User: The target is a bacterial MIT domain-containing protein, possibly just one domain of it, and the binder is a nanobody.

Target: MYKLKLHKNLESAKWQKFSMKQRELMIANELNRAKNWIEKNDLQEVNNCYERALELLDLTVEITKSGNRLREYLRLREMMGKLYIEKKGRPKLNNQVFNCICTMS

Starting nanobody: EVQLVESGGGLVQAGGSLRLSCAASGFTTEDLESGWYRQAPGKQRVVVASIHQLDFIEYPDSVKGRFTISRDNAKNTVYLQMNSLKPEDTAVYYCAKPVFENGQMVNHWGQGTQVTVSS

The two are predicted to dock like this:
């Protein structure tokens, strides 16, 4: 439900109005929230965080011109997809993805 | 300097209502999220409402339908309207905002406001 509302209410044009740093920090914040849920061993909430993060990252990929930045986003997408598919709360990989997105800008 | 100040707590009878306010100041980046948390004696601090920069709002089942988070950007203030209060809602209520500092996302917390619901 939350994922569907986020996807339906957010379009590429609205997403583009945020700065690159804002978009990256919003994605990073979902990984920070996932970290907190991993510590509480609530895997459903961890996966909800990854669903929201992936929606935002997919919008980011959609609006990013080809080049090094797009390649970096696609690599992050692959790593984040692994977190989501495995569904078991991996704190080290989660922190690695968080650090990567935070240091891109 | 980042500061969060909660107000509006107090003693209220079961079934009553309270409105909490969280005044924010000193934030130099765009707000990502605002949240209300509570901590009952001897328990961990838990989230009771979140409002995201994209205006998505979340509540845990325990308060859904009774609590409403909102914000007034002109006043840099986030509110928590609490209706149909129950004794189990008794706790110190905190507001929090995540801030990106020194390569980390760190929650800044207010000092909290006590809410006590008598039977």
């Amino acid at each position: 439900m939350y994922k569907l509302k986020l996807h339906k209410n957010l379009e590429s044009a609205k997403w583009q109005k945020f700065s690159m740093k804002q978009r990256e920090l919003m994605i990073a914040n979902e990984l920070n929230r996932a970290k907190n849920w991993i510590e509480k061993n609530d895997l459903q909430e961890v996966n909800n965080c990854y669903e929201r993060a992936l929606e935002l990252l997919d919008l980011t990929v959609e609006i990013t011109k080809s080049g090094n930045r797009l390649r970096e986003y696609l690599r992050l997408r692959e790593m984040m997809g692994k977190l989501y598919i495995e569904k078991k709360g991996r704190p080290k990989l989660n922190n690695q993805v968080f650090n990567c997105i935070c240091t891109m800008s | 300097e980042v500061q969060l100040v909660e107000s509006g707590g107090g003693l209220v009878q079961a079934g009553g209502s309270l409105r909490l306010s969280c005044a924010a100041s000193g934030f130099t980046t765009e707000d990502l999220e605002s949240g209300w948390y509570r901590q009952a004696p001897g328990k961990q601090r838990v989230v009771v409402a979140s409002i995201h920069q994209l205006d998505f709002i979340e509540y845990p089942d325990s308060v859904k339908g009774r609590f409403t988070i909102s914000r007034d950007n002109a006043k840099n203030t986030v509110y928590l309207q609490m209706n149909s209060l129950k004794p189990e809602d008794t706790a110190v209520y905190y507001c929090a905002k995540p801030v990106f500092e020194n390569g980390q996302m760190v929650n800044h917390w207010g000092q909290g406001t006590q809410v006590t619901v008598s039977s």

Where do they meet?

Model: On a mostly helical target surface, with hydrophobic residues such as L25, M26 and F98 alongside polar N29 and charged R33 and R52. All structures and outcomes here are computed, not measured. Numbering is sequential along each chain and follows no antibody scheme. Each round is compared with the reference, the best design so far.

User: What does F56Y/M105F do?

Model: F56 in CDR2 grazes target L6, and M105 in CDR3 rests on target N29, N32 and F98. The pair ranks far better and becomes the reference. Y56 meets target R52, while F105 keeps methionine's partners and adds target L25 and A28. Broader packing may help, but this round cannot separate the edits.

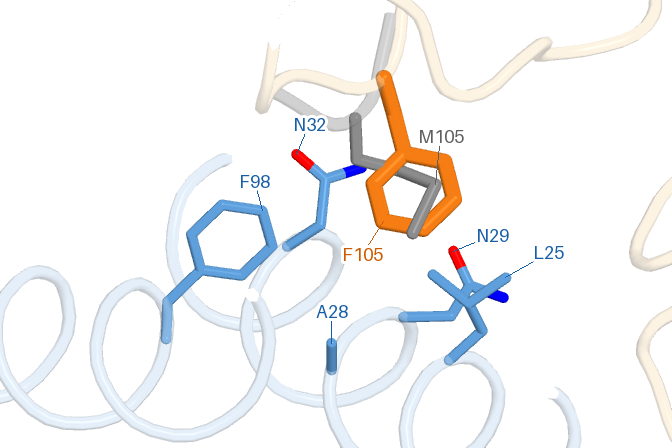
M105F beside target L25, A28, N29, N32 and F98, with the old side chain gray, the new one orange and target residues blue. Only one of the repeated predictions is pictured each time, with dashes for its possible hydrogen bonds; only those that persist from model to model count as bonds in the text.

User: And L32V/F100W/G103E?

Model: L32 in CDR1 contacts target N29. In CDR3, F100 lies against target L25 and C102, and G103 brushes target F98. Predicted affinity is far lower. The complex cannot be modelled reliably, so no contacts explain the loss.

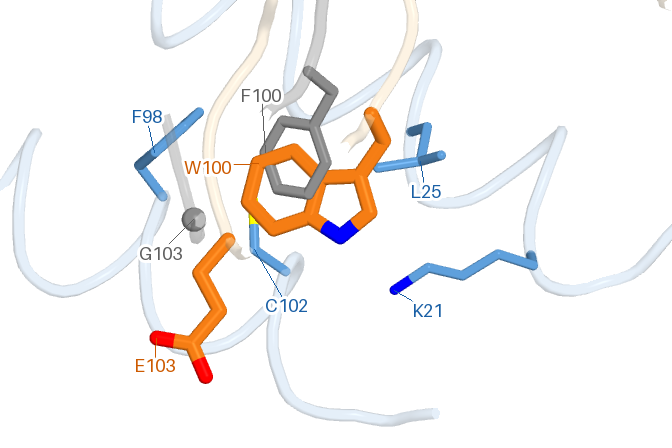
F100W/G103E near target K21, L25, F98 and C102.

User: What about E30V/Y56D/F105L?

Model: Binder E30 in CDR1 skims target Q22 and L25, Y56 contacts target R52, and F105 spans target L25, A28, N29, N32 and F98. This ranks worse. V30 gains target F18, Q22 and M26, but D56 makes little contact and L105 keeps only target N29 and N32. Losing the rings probably outweighs the gain.

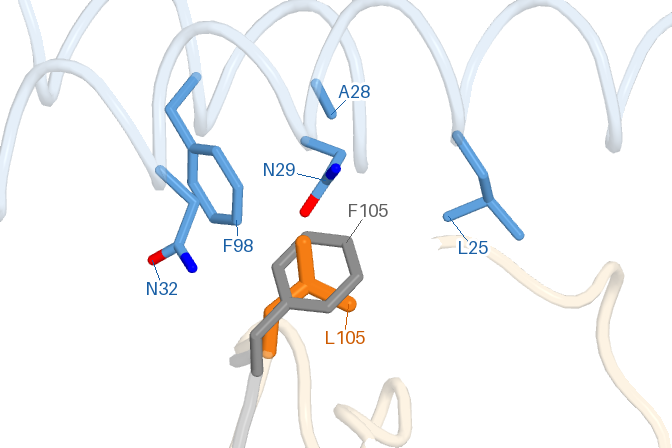
F105L beside target L25, A28, N29, N32 and F98.

User: Y56F alone?

Model: Y56 leans on target R52. Predicted affinity is about the same, so the reference keeps tyrosine. F56 meets the same arginine, suggesting the hydroxyl is dispensable. This variant is also the start plus M105F, which credits that edit with the first round's gain.

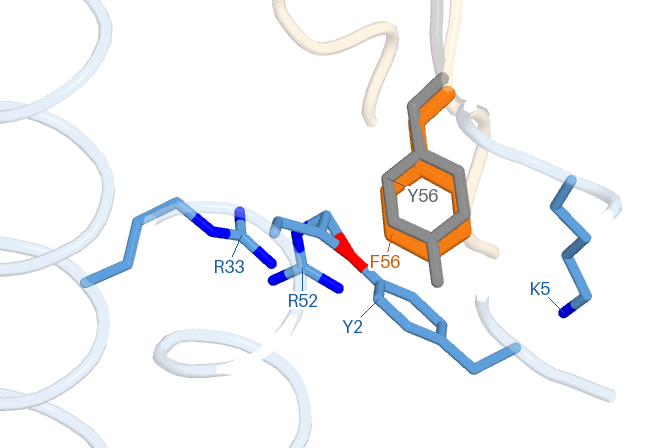
Y56F near target R33 and R52.

User: How does H52D/Y56F fare?

Model: H52 in CDR2 lies against target R33 and hydrogen-bonds to it, while Y56 contacts target R52. The pair is predicted to weaken binding. F56 meets target L6 and R52, D52 sits near the similarly negative target E30, and binder Q53 loses its hydrogen bonds. Since Y56F alone is neutral, H52D looks responsible here, perhaps through uncompensated repulsion.

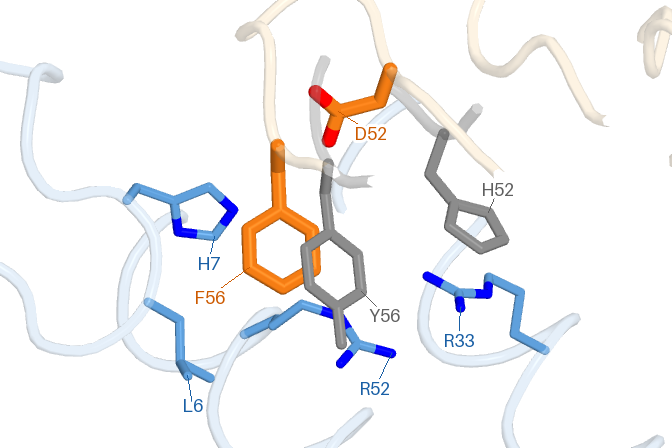
H52D/Y56F with target L6, H7, R33 and R52.

User: What happens with Q53H/G103Y?

Model: Q53 in CDR2 hydrogen-bonds to target N29 and the backbone of target M26, while G103 just reaches target F98. The variant is far inferior by the score. H53 touches target M26 without those bonds, and Y103 meets target C102. The nanobody shifts, and H52 loses its bond to target R33. Either edit could be disturbing the fit.

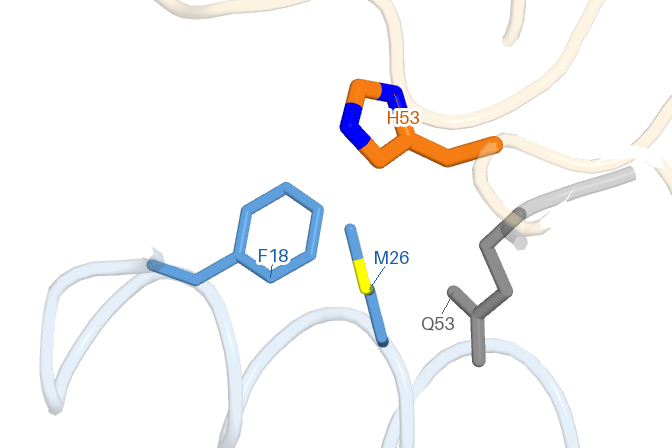
Q53H near target F18 and M26, with the old binder laid onto the new pose.

User: And L32I/H52D/Y56F?

Model: L32 contacts target N29, H52 bonds to target R33, and Y56 rests on target R52. This is predicted to strengthen binding, and all three edits enter the reference. I32 covers target L25, M26 and N29, and F56 meets target R33 and R52. D52 is still near target E30 but now forms a salt bridge with target R33. Only L32I distinguishes this from H52D/Y56F, so it makes the difference, possibly by seating the loops so that aspartate finds a partner.

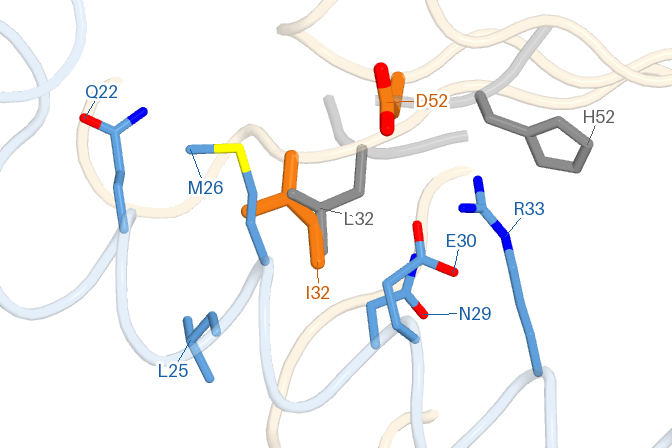
L32I/H52D among target L25, M26, N29, E30 and R33.

User: What does P98L do?

Model: P98 in CDR3 has no consistent target contact. The variant ranks better and becomes the reference. L98 only grazes target N29 and N32. Elsewhere, binder E58 gains a salt bridge to target R33 and F100 reaches target K21, while I32 leaves target M26. Removing proline may let the loop settle differently, since leucine's own contacts explain little.

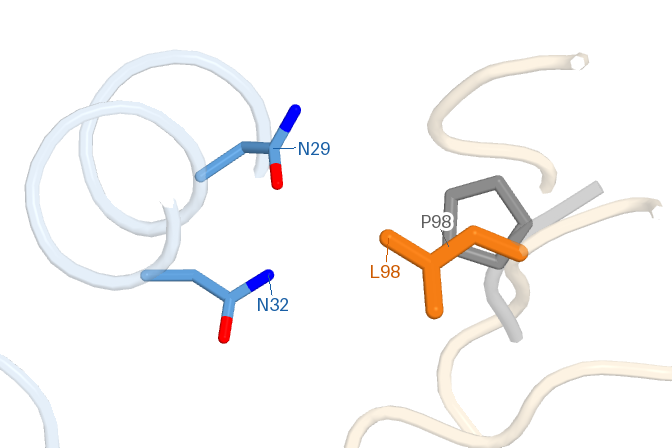
P98L near target N29 and N32.

User: How about L54P/L98I/F105S?

Model: L54 in CDR2 nestles among target W15, F18, M26 and L56. L98 skims target N29 and N32, and F105 covers its patch around target A28. This is expected to be a much weaker binder. P54 keeps only target M26 and L56, while I98 and S105 make no lasting contact. Lost hydrophobic packing is the likely cause.

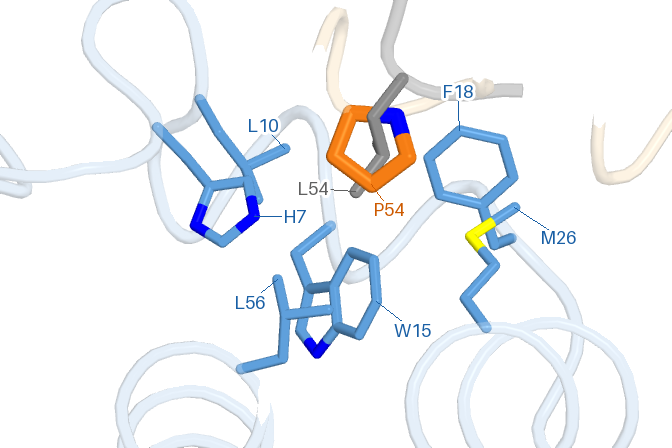
L54P among target W15, F18, M26 and L56.

User: I32Q/Q53N/F100T?

Model: I32 contacts target N29, Q53 now only brushes target F18 and M26, and F100 lies against target K21, L25 and C102. The combination ranks far worse. Q32 and T100 each meet only target L25, N53 stays peripheral, and E58 loses its salt bridge. Polar replacements probably cover this surface poorly.

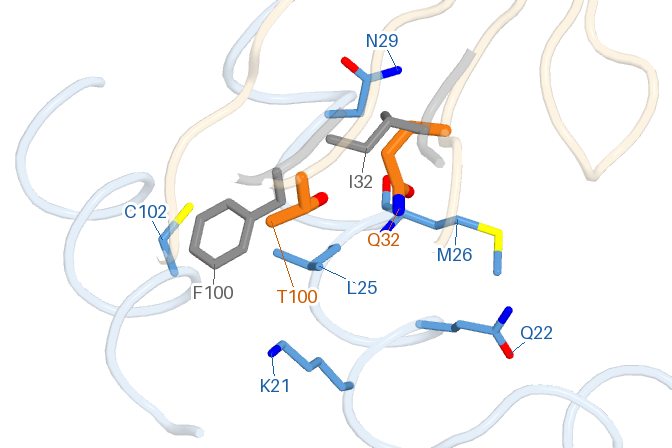
I32Q/F100T beside target K21, L25, N29 and C102.

User: What about I32T/F105V?

Model: Both old residues touch target N29, with F105 also on target L25, A28, N32 and F98. Predicted affinity falls sharply. T32 contacts target L25 and N29, but V105 retains only target N32 and F98. Valine seems too short for the patch, though threonine's polarity may contribute.

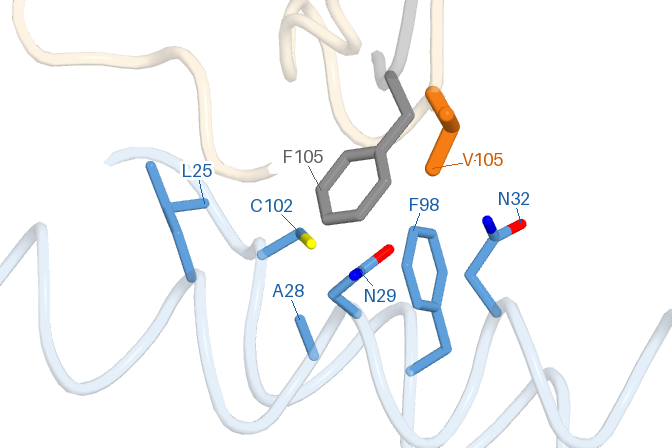
F105V with target L25, A28, N29, N32 and F98.

User: And I32T/E33T/F56Y?

Model: I32 rests on target N29. Its neighbour E33 hydrogen-bonds to that residue and forms a salt bridge with target R33, while F56 contacts target R33 and R52. The result is inferior by the score. T32 makes only light contact, T33 keeps just the hydrogen bond, and Y56 meets only target R52. D52 also loses its salt bridge, so poorer pairing with target R33 is a plausible cause.

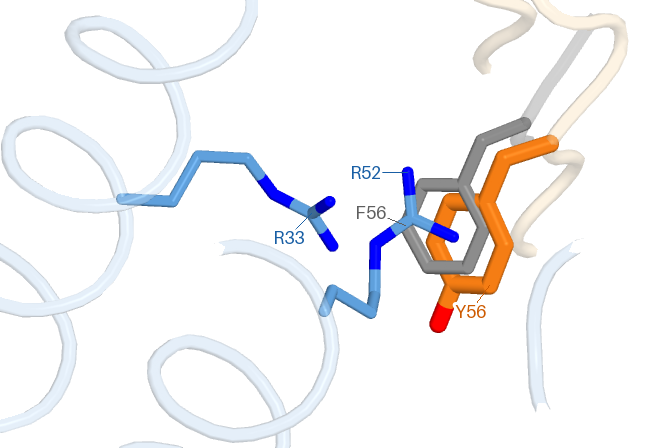
F56Y beside target R33 and R52.

User: What comes of I32W/L54W/F56W?

Model: I32 touches target N29, L54 sits among target W15, F18, M26 and L56, and F56 lies on target R33 and R52. The edits are predicted to weaken binding greatly. W32 and W54 reach more target residues, but W56 loses regular contact and E33 no longer bonds to target N29. The added bulk may disrupt neighbouring interactions.

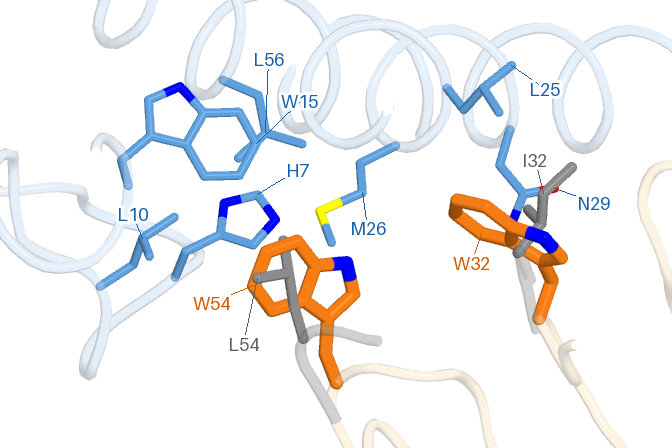
I32W/L54W among target H7, L10, W15, L25, M26, N29 and L56.

User: F56Y/N102D/V106Q?

Model: F56 contacts target R33 and R52, whereas N102 and V106 in CDR3 have no regular target partner. The ranking is essentially unchanged, and the reference stays. Y56 adds a hydrogen bond to target R52 while E58 loses its salt bridge, perhaps an even trade. D102 and Q106 remain unengaged.

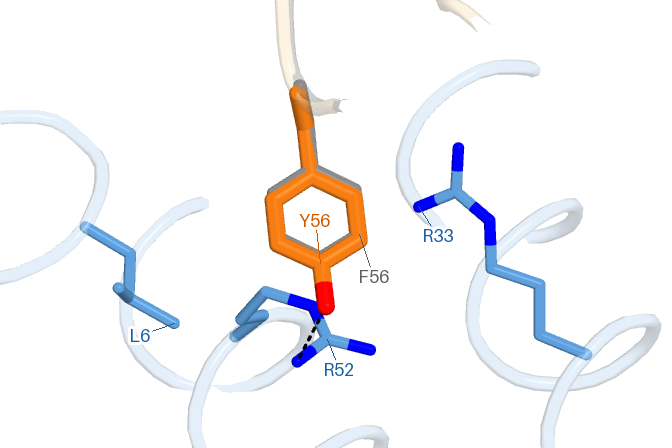
F56Y near target L6, R33 and R52.

User: And F56Y/V106Q?

Model: Again F56 starts on both target arginines and V106 lacks a steady partner. Predicted affinity is about level, so neither edit is kept. The same exchange of salt bridge for hydrogen bond appears, and the matching outcome suggests N102D matters little.

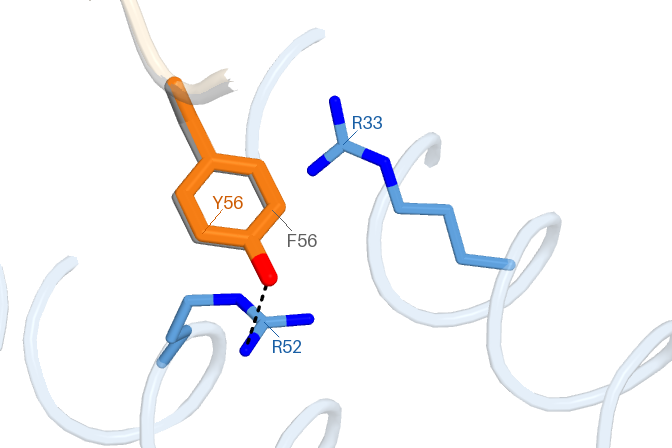
F56Y with target R33 and R52.

User: How does L54W/F56D/E58T fare?

Model: L54 occupies the patch around target W15, and F56 rests on both target arginines. E58 in CDR2 pairs with target R33 while lying near target E45. This ranks far worse. The nanobody shifts: W54 meets target F18, Q22 and M26, and D56 bonds to target H7 but approaches target E30. T58 touches both arginines, yet the salt bridges from binder positions 52 and 58 are gone. Poorer charge matching and altered packing probably both contribute.

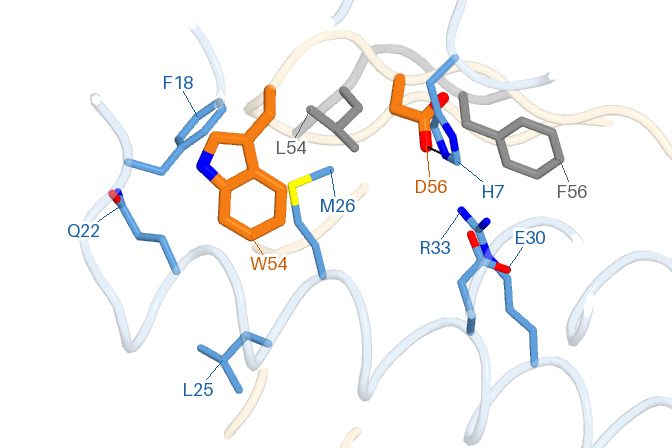
L54W/F56D near target H7, F18, Q22, M26, E30 and R33.

User: Which design ranks highest, and what does this target want?

Model: The best carries L32I/H52D/P98L/M105F and ranks far better than the start, with a confidently predicted interface.

Its sequence: EVQLVESGGGLVQAGGSLRLSCAASGFTTEDIESGWYRQAPGKQRVVVASIDQLDFIEYPDSVKGRFTISRDNAKNTVYLQMNSLKPEDTAVYYCAKLVFENGQFVNHWGQGTQVTVSS

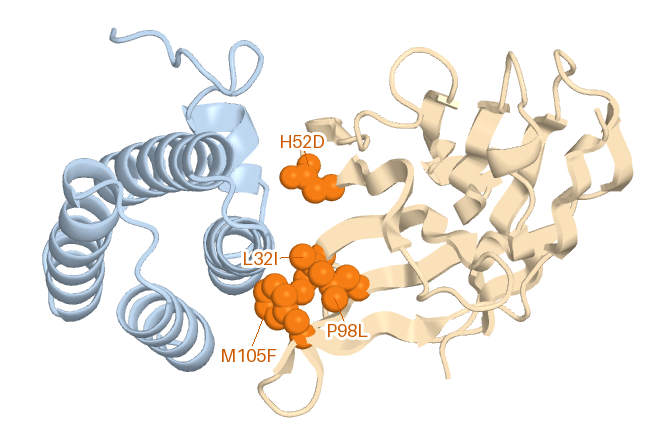
The whole final complex, with the target pale blue, the binder pale orange and side chains that differ from the start as orange spheres.

The predictions favor phenylalanine at binder position 105, across target L25, A28, N29, N32 and F98, along with isoleucine at 32 against target N29 and leucine over proline at 98. The best design also keeps L54 among target W15, F18, M26 and L56, and F100 on target K21, L25 and C102, though support for those two comes only from combined edits.

Around target R33, the favored design places acidic E33, D52 and E58, with the caveat that D52 ranks worse than histidine when position 32 is leucine. Binder position 56 takes either phenylalanine or tyrosine against target R52.

The predictions disfavor combinations that shrink the hydrophobic side chains or make them polar, introduce tryptophans at the interface, put aspartate at 56, or strip target R33 of its acidic partners.